An arginine on a strand of the target, with a tryptophan beside it, offers a binder both a positive charge to pair with and a long side chain to lie against. The target is a PQQ-binding-like beta-propeller repeat protein from Actinomycetes, possibly a single domain of it, and the binder is a nanobody. Every structure and effect on binding described here is computed, not measured.

Target: MHGGAVHNGRGLLPGNAFVARRALPDGTAAWVFTADHNVTSLDVADGTVYAAFTSGTIVALNAATGAVRWSDRLQIGAVTTIALSLAASSPGRLVIGTIDGRILDCSVP

Starting nanobody: QVQLVESGGGLVQAGGSLRLSCAASGFTVSKVDMYWYRQAPGKEREWVAAIRAVNGKTEYADSVKGRFTISRDNAKNTVYLQMNSLKPEDTAVYYCYVDYFNDYWGQGTQVTVSA

The two are predicted to dock like this:
């Protein structure tokens, strides 16, 4: 495993947010995923980075390459909500705390 | 089941144009990054173009910038590669690719560009 960290940058304005993996020792980006909305939560499991955004979008990124292997909007019924926290609890499962105060146990691909 | 089916290849003279299609099933093309690769005889498969999930940003290999355009039609769940100003060097089998928690490739479509 190369010594790298997965992190997000602060979004001073909409469209400035990112999720990145950086190589050590020089900190150069192995990959960067840019987004129009700020990141609210980030978790890494089994080679996948899960990132949630203020738009209500959740993406699953290949941790090695940064490719989006899945994305969706987080909805309760027809209403979009925002994940404030997420945890990759087991293969194919994502536990999500929402801005409206619910805890969801979701299947992902 | 995830499936990718390419079409639109053929024989074309240098300077001509072709549009390739990649019909996808088993997932939604706008929700994942989608890619075109190509493989010329005797060479390794090389990346050509990508279209990103969500915002639809496109990226291209230097050898095709300005000549090729990747796009998608979400209603048809199809990704396209518009190839203009074709050169003999573009002769290859073109493959659609997705990382949907596994590597999935189409069967490929042959593009042949004659001098």
């Amino acid at each position: 495993m190369h010594g790298g960290a997965v992190h997000n940058g602060r979004g001073l304005l909409p469209g400035n947010a990112f999720v990145a993996r950086r190589a050590l020792p020089d900190g150069t980006a192995a990959w960067v995923f840019t987004a129009d909305h700020n990141v609210t939560s980030l978790d890494v499991a089994d080679g996948t980075v899960y990132a949630a955004f203020t738009s209500g979008t959740i993406v699953a990124l290949n941790a090695a390459t940064g490719a989006v292997r899945w994305s969706d909007r987080l909805q309760i019924g027809a209403v979009t909500t925002i994940a404030l926290s997420l945890a990759a609890s087991s293969p194919g499962r994502l536990v999500i705390g929402t801005i409206d105060g619910r805890i969801l146990d979701c299947s992902v691909p | 089941q995830v499936q990718l089916v390419e079409s639109g290849g053929g024989l074309v003279q240098a300077g001509g144009s072709l549009r390739l299609s990649c019909a996808a099933s088993g997932f939604t093309v706008s929700k994942v990054d989608m890619y075109w690769y190509r493989q010329a005889p005797g060479k390794e498969r090389e990346w050509v173009a990508a279209i990103r999930a969500v915002n639809g940003k496109t990226e291209y290999a230097d050898s095709v910038k300005g000549r090729f355009t990747i796009s998608r039609d979400n209603a048809k769940n199809t990704v396209y590669l518009q190839m203009n100003s074709l050169k003999p060097e573009d002769t290859a089998v073109y493959y659609c690719y997705v990382d949907y928690f596994n590597d999935y490739w189409g069967q490929g479509t042959q593009v042949t560009v004659s001098a």

Numbering runs sequentially along each chain, without an antibody scheme. The arginine is the target's R69, and the tryptophan is W70. Each trial alters the working design, meaning the best nanobody so far, and is compared with it.

## Trial 1: F101L

In CDR3, the binder's F101 rests against the target's A60, R69, W70 and P109. True or false: F101L weakens predicted binding?

True, and by a large margin. No reliable bound arrangement emerges, so contacts cannot explain the loss. Leucine may be too short to stand in for the ring. F101 stays.

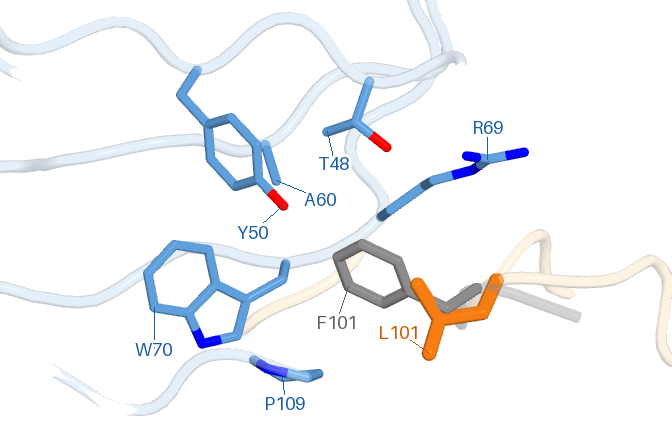
F101L among the target's A60, R69, W70 and P109, with the old side chain gray, the new one orange and target residues blue. Only one of the repeated predictions is pictured each time, with dashes for its possible hydrogen bonds; only those that persist from model to model count as bonds in the text.

## Trial 2: V32P+Y35F

The binder's V32, in CDR1, lies against the target's R69, while its Y35 only grazes the target's A67. Is V32P+Y35F likely to harm binding?

No, it is predicted to help, and both replacements enter the working design. P32 still meets R69, and F35 settles against A67. The binder's Y100 gains contact with the target's W70, while its D33 leaves A67. Proline may stiffen the loop, and dropping the hydroxyl may suit the nonpolar alanine, but neither replacement can be credited alone.

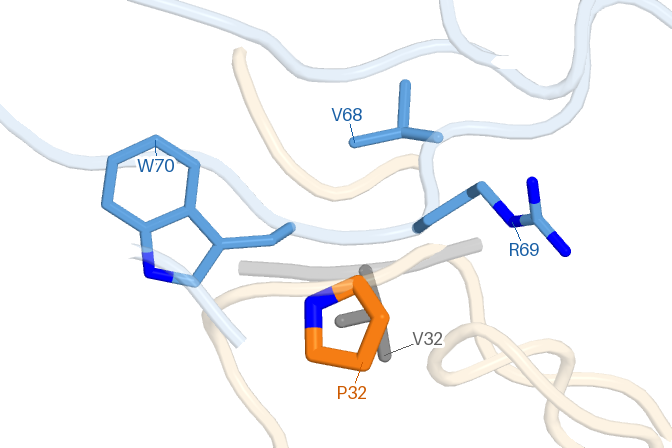
V32P beside the target's V68, R69 and W70.

## Trial 3: F101I

The binder's F101 still touches the target's A60, R69, W70 and P109. What verdict would you give F101I?

Strongly unfavourable: predicted binding falls far. Of those partners, isoleucine keeps only P109, suggesting that a short, branched side chain cannot span this surface. F101 remains.

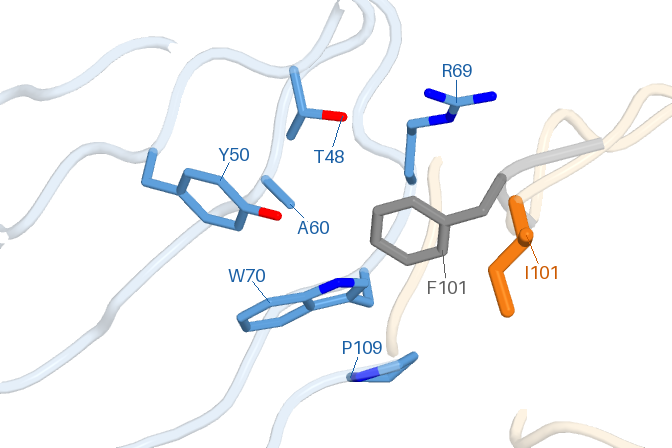
F101I with the target's A60, R69, W70 and P109.

## Trial 4: D33E

The binder's D33, in CDR1, touches the target's V68 and hydrogen-bonds to its backbone through both main chain and side chain. Is the D33E variant likely to gain or lose affinity?

It is predicted to lose affinity, so D33 stays. The packing and main-chain bond survive, but the side-chain bond disappears. Glutamate has the same charge, and its extra carbon probably carries the carboxylate out of position.

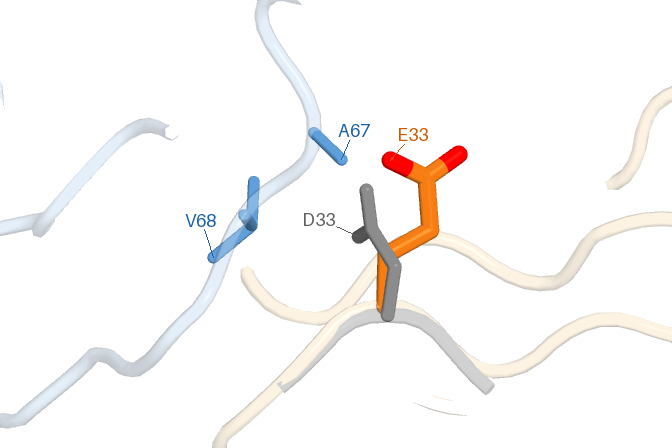
D33E next to the target's A67 and V68.

## Trial 5: S30K+F101H

The binder's S30, in CDR1, hardly reaches the target's S71, while its F101 covers the patch around R69 and W70. How would you characterise the impact of S30K+F101H on the bound state?

The modelled complex is greatly destabilised, and the pair is dropped. K30 remains peripheral. H101 touches the target's P109 and hydrogen-bonds to its backbone but loses the other partners, and the binder's Y100 leaves W70. The smaller, more polar ring is the likelier cause, though lysine's part cannot be separated.

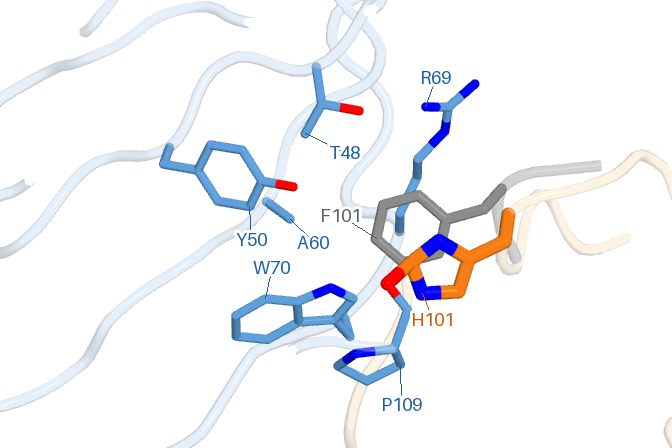
F101H near the target's R69, W70 and P109.

## Trial 6: F101W

F101W puts a larger ring where the binder meets the target's A60, R69, W70 and P109. Would you estimate that it improves, impairs or maintains binding?

It likely maintains it. Tryptophan gives up W70, reaches the target's T48 and Y50, and hydrogen-bonds to the backbone of P109. The gains and the loss may cancel, and the working design keeps F101.

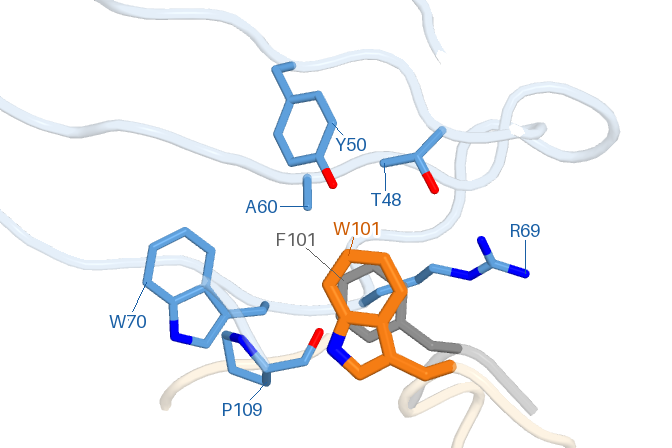
F101W amid the target's T48, Y50, A60, R69, W70 and P109.

## Trial 7: F101M

F101M exchanges the binder's ring, with its contacts to the target's A60, R69, W70 and P109, for a flexible chain. True or false: predicted binding becomes weaker?

False, it becomes stronger, and M101 is carried forward. Methionine keeps R69, W70 and P109, and its backbone now hydrogen-bonds to R69. Contact with A60 goes, as does that between the binder's V54 and the target's F33. A long, unbranched chain may preserve the ring's reach while letting the loop settle better.

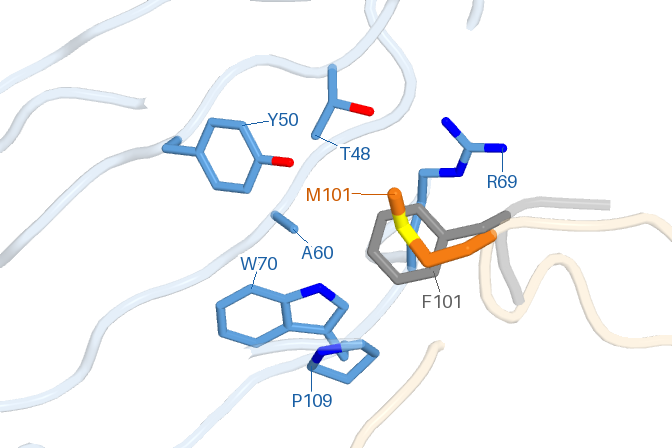
F101M alongside the target's R69, W70 and P109.

## Trial 8: P32L

The binder's P32 sits against the target's R69. Is P32L likely to be harmful to binding?

Yes, it is predicted to be very harmful. The nanobody docks differently, with L32 against the target's I99. Since both valine and proline fit the original arrangement, leucine is probably too bulky for it. P32 is retained.

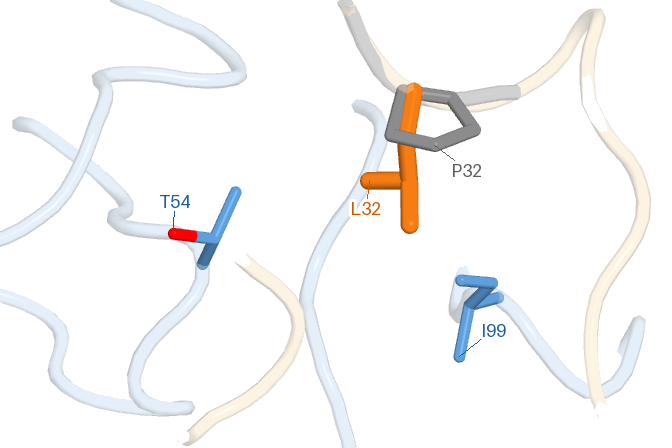
P32L near the target's T54 and I99, with the old binder laid onto the new pose.

## Trial 9: S30Q

The binder's S30 only brushes the target's S71. What verdict would you give S30Q?

Neutral: predicted binding is essentially flat, and S30 stays. Glutamine also just skims S71, suggesting that this position contributes little. The binder's M101 picks up the target's T48, without evident benefit.

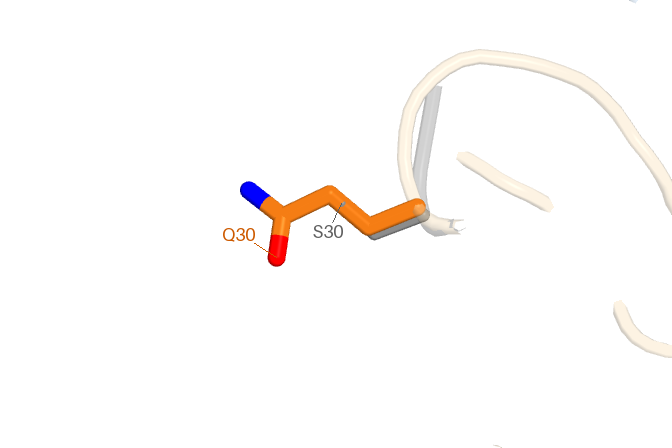
S30Q, with no target residue close enough to be drawn.

## Trial 10: P32V+M101I

The binder's P32 and M101 both touch the target's R69, and M101 also meets W70 and P109. Should P32V+M101I gain or lose affinity?

It is expected to lose a great deal, and neither replacement is kept. The complex is too uncertain for its contacts to be read. Isoleucine's earlier showing at 101 makes it a suspect, but the return to valine may contribute.

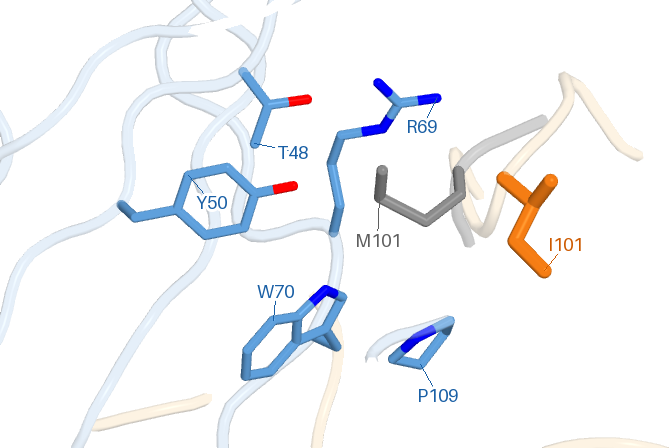
M101I by the target's R69, W70 and P109.

## Trial 11: D99E

In CDR3, the binder's D99 lies against the target's R69, forms a salt bridge with it and hydrogen-bonds to the target's N62. How does D99E affect the bound state?

The predicted complex is strongly destabilised, so D99 stays. Glutamate keeps these interactions and also presses against N62. The binder's V54 regains the target's F33, while its M101 loses W70. The longer acid may displace CDR3, but the contacts hardly explain so large a loss.

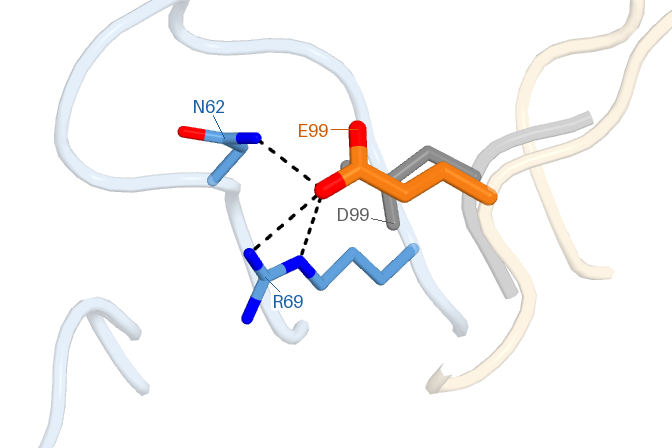
D99E with the target's N62 and R69.

## Trial 12: N55L

The binder's N55, in CDR2, makes only glancing contact with the target's T34. Does N55L improve, impair or maintain binding?

It likely improves it, and L55 joins the working design. Leucine lies against the target's A35 and D36, and the binder's V54 takes over from its R52 in touching the target's F33. A nonpolar side chain probably covers this edge of the site better than an amide does.

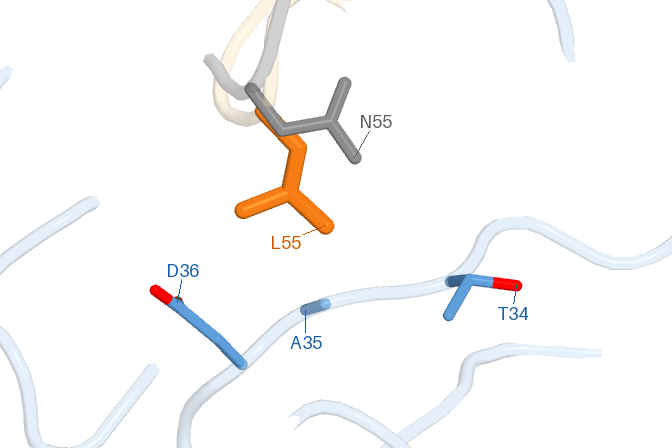
N55L beside the target's T34, A35 and D36.

## Trial 13: D99W

The binder's D99 links the target's N62 and R69. True or false: D99W makes the nanobody a weaker binder in the prediction?

True, much weaker, and no dependable pose is found. Tryptophan cannot form the salt bridge, and its bulk probably fits poorly where even glutamate fares badly. D99 remains.

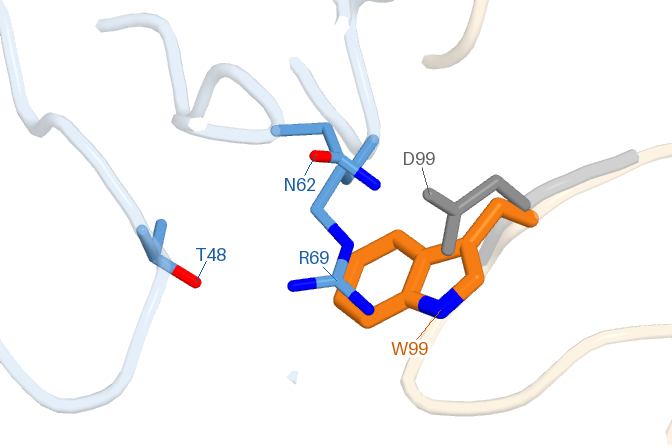
D99W near the target's T48, N62 and R69, with the variant laid onto the earlier design's pose.

## Trial 14: A53L

The binder's A53, in CDR2, rests on the target's V68. Is A53L likely to harm binding?

Yes, the predicted harm is large, and A53 is kept. With no trustworthy complex to inspect, the reason is uncertain, but there may be room for little more than a methyl group against V68.

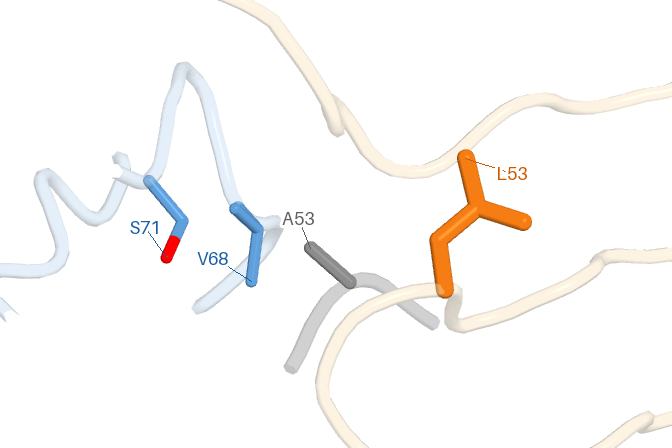
A53L next to the target's V68 and S71.

## Trial 15: L55M

The binder's L55 covers the target's A35 and D36. What is your verdict on L55M?

Neutral: computed binding barely shifts, so L55 stays. Methionine touches the same residues, suggesting that this spot rewards nonpolar bulk without demanding an exact shape.

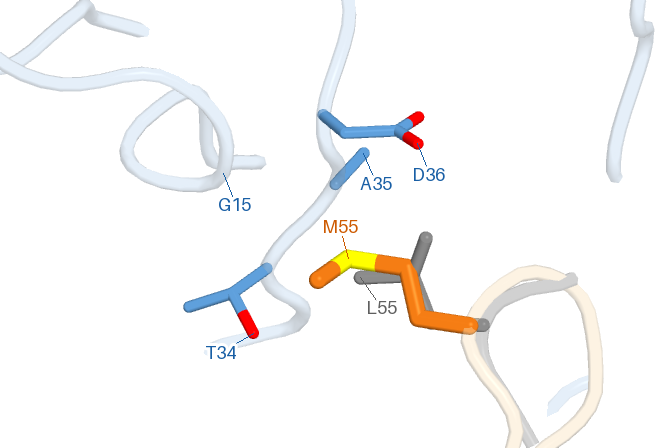
L55M with the target's T34, A35 and D36.

## Trial 16: M101I

The binder's M101 spans the target's R69, W70 and P109, with a backbone hydrogen bond to R69. Is M101I on its own likely to gain or lose affinity?

Predicted affinity falls, and M101 is retained. Isoleucine holds only P109, and the binder's Y100 slips off W70. As in trial 3, insufficient reach is the likely reason.

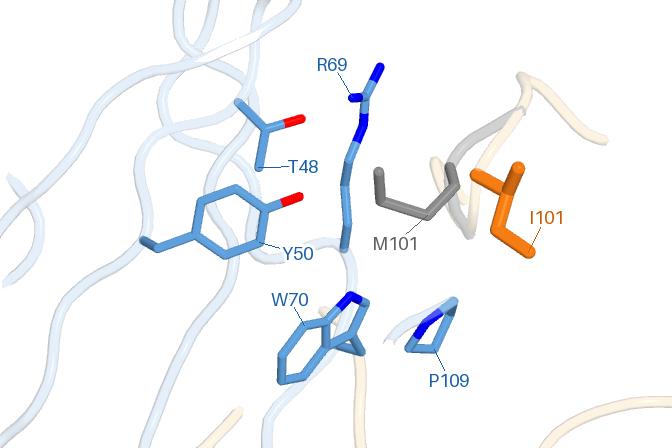
M101I among the target's R69, W70 and P109.

## Trial 17: D33N+M101I

The binder's D33 touches the target's A67 and V68 and bonds to the V68 backbone, while its M101 meets R69, W70 and P109. How would you characterise the impact of D33N+M101I?

The modelled bound state is severely destabilised, leaving no convincing pose, and the pair is discarded. Because M101I alone costs less, D33N probably adds to the damage, perhaps because an amide accepts the backbone hydrogen bond less well than a carboxylate.

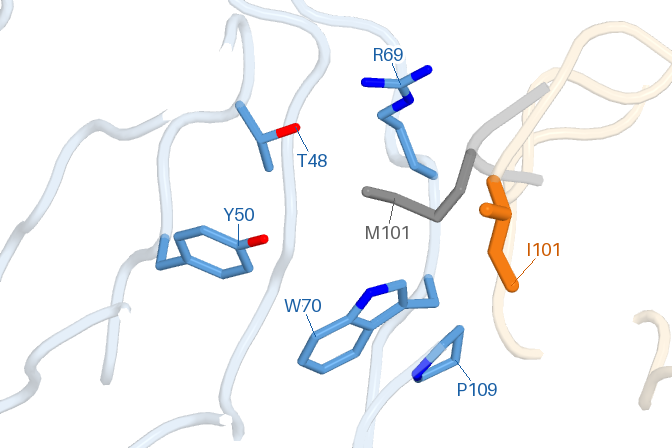
M101I near the target's R69, W70 and P109, with the variant laid onto the earlier design's pose.

## What the target wants

The best design overall comes from trial 12 and carries V32P+Y35F+N55L+F101M. Its interface is modelled with confidence, and it is predicted to bind far better than the starting nanobody.

Final nanobody: QVQLVESGGGLVQAGGSLRLSCAASGFTVSKPDMFWYRQAPGKEREWVAAIRAVLGKTEYADSVKGRFTISRDNAKNTVYLQMNSLKPEDTAVYYCYVDYMNDYWGQGTQVTVSA

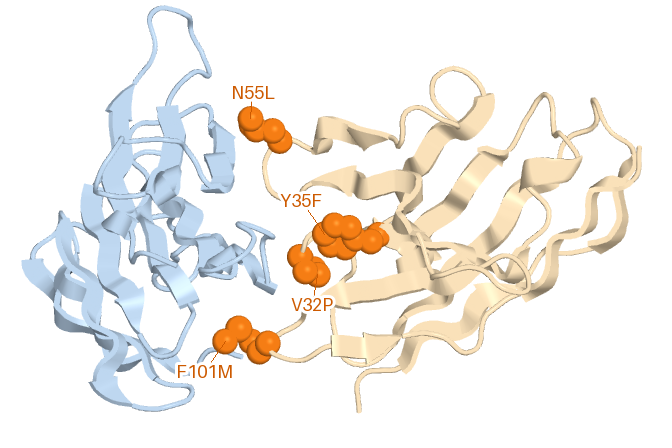
The final complex, with the target pale blue, the binder pale orange and side chains that differ from the start as orange spheres.

The predictions favour a binder built around the target's stretch from G66 to D72. Short acids suit binder positions 99 and 33, with D99 pairing with R69 and N62, and D33 bonding to the backbone of V68. Position 101 needs a nonpolar side chain that reaches from P109 to R69: methionine does best, and phenylalanine or tryptophan also serves.

Around this core, the predictions favour compact binder residues at 32 and 53, P32 together with F35, and leucine or methionine at 55. The binder's K31 bonds to the target's S71 and D72, its R52 to G66, and its V54 and Y100 add packing, though none of these is varied here. Position 30 accepts serine or glutamine.

What the predictions advise against is lengthening either aspartate, putting tryptophan at 99, introducing leucine at 32 or 53, and using leucine, isoleucine or probably histidine at 101.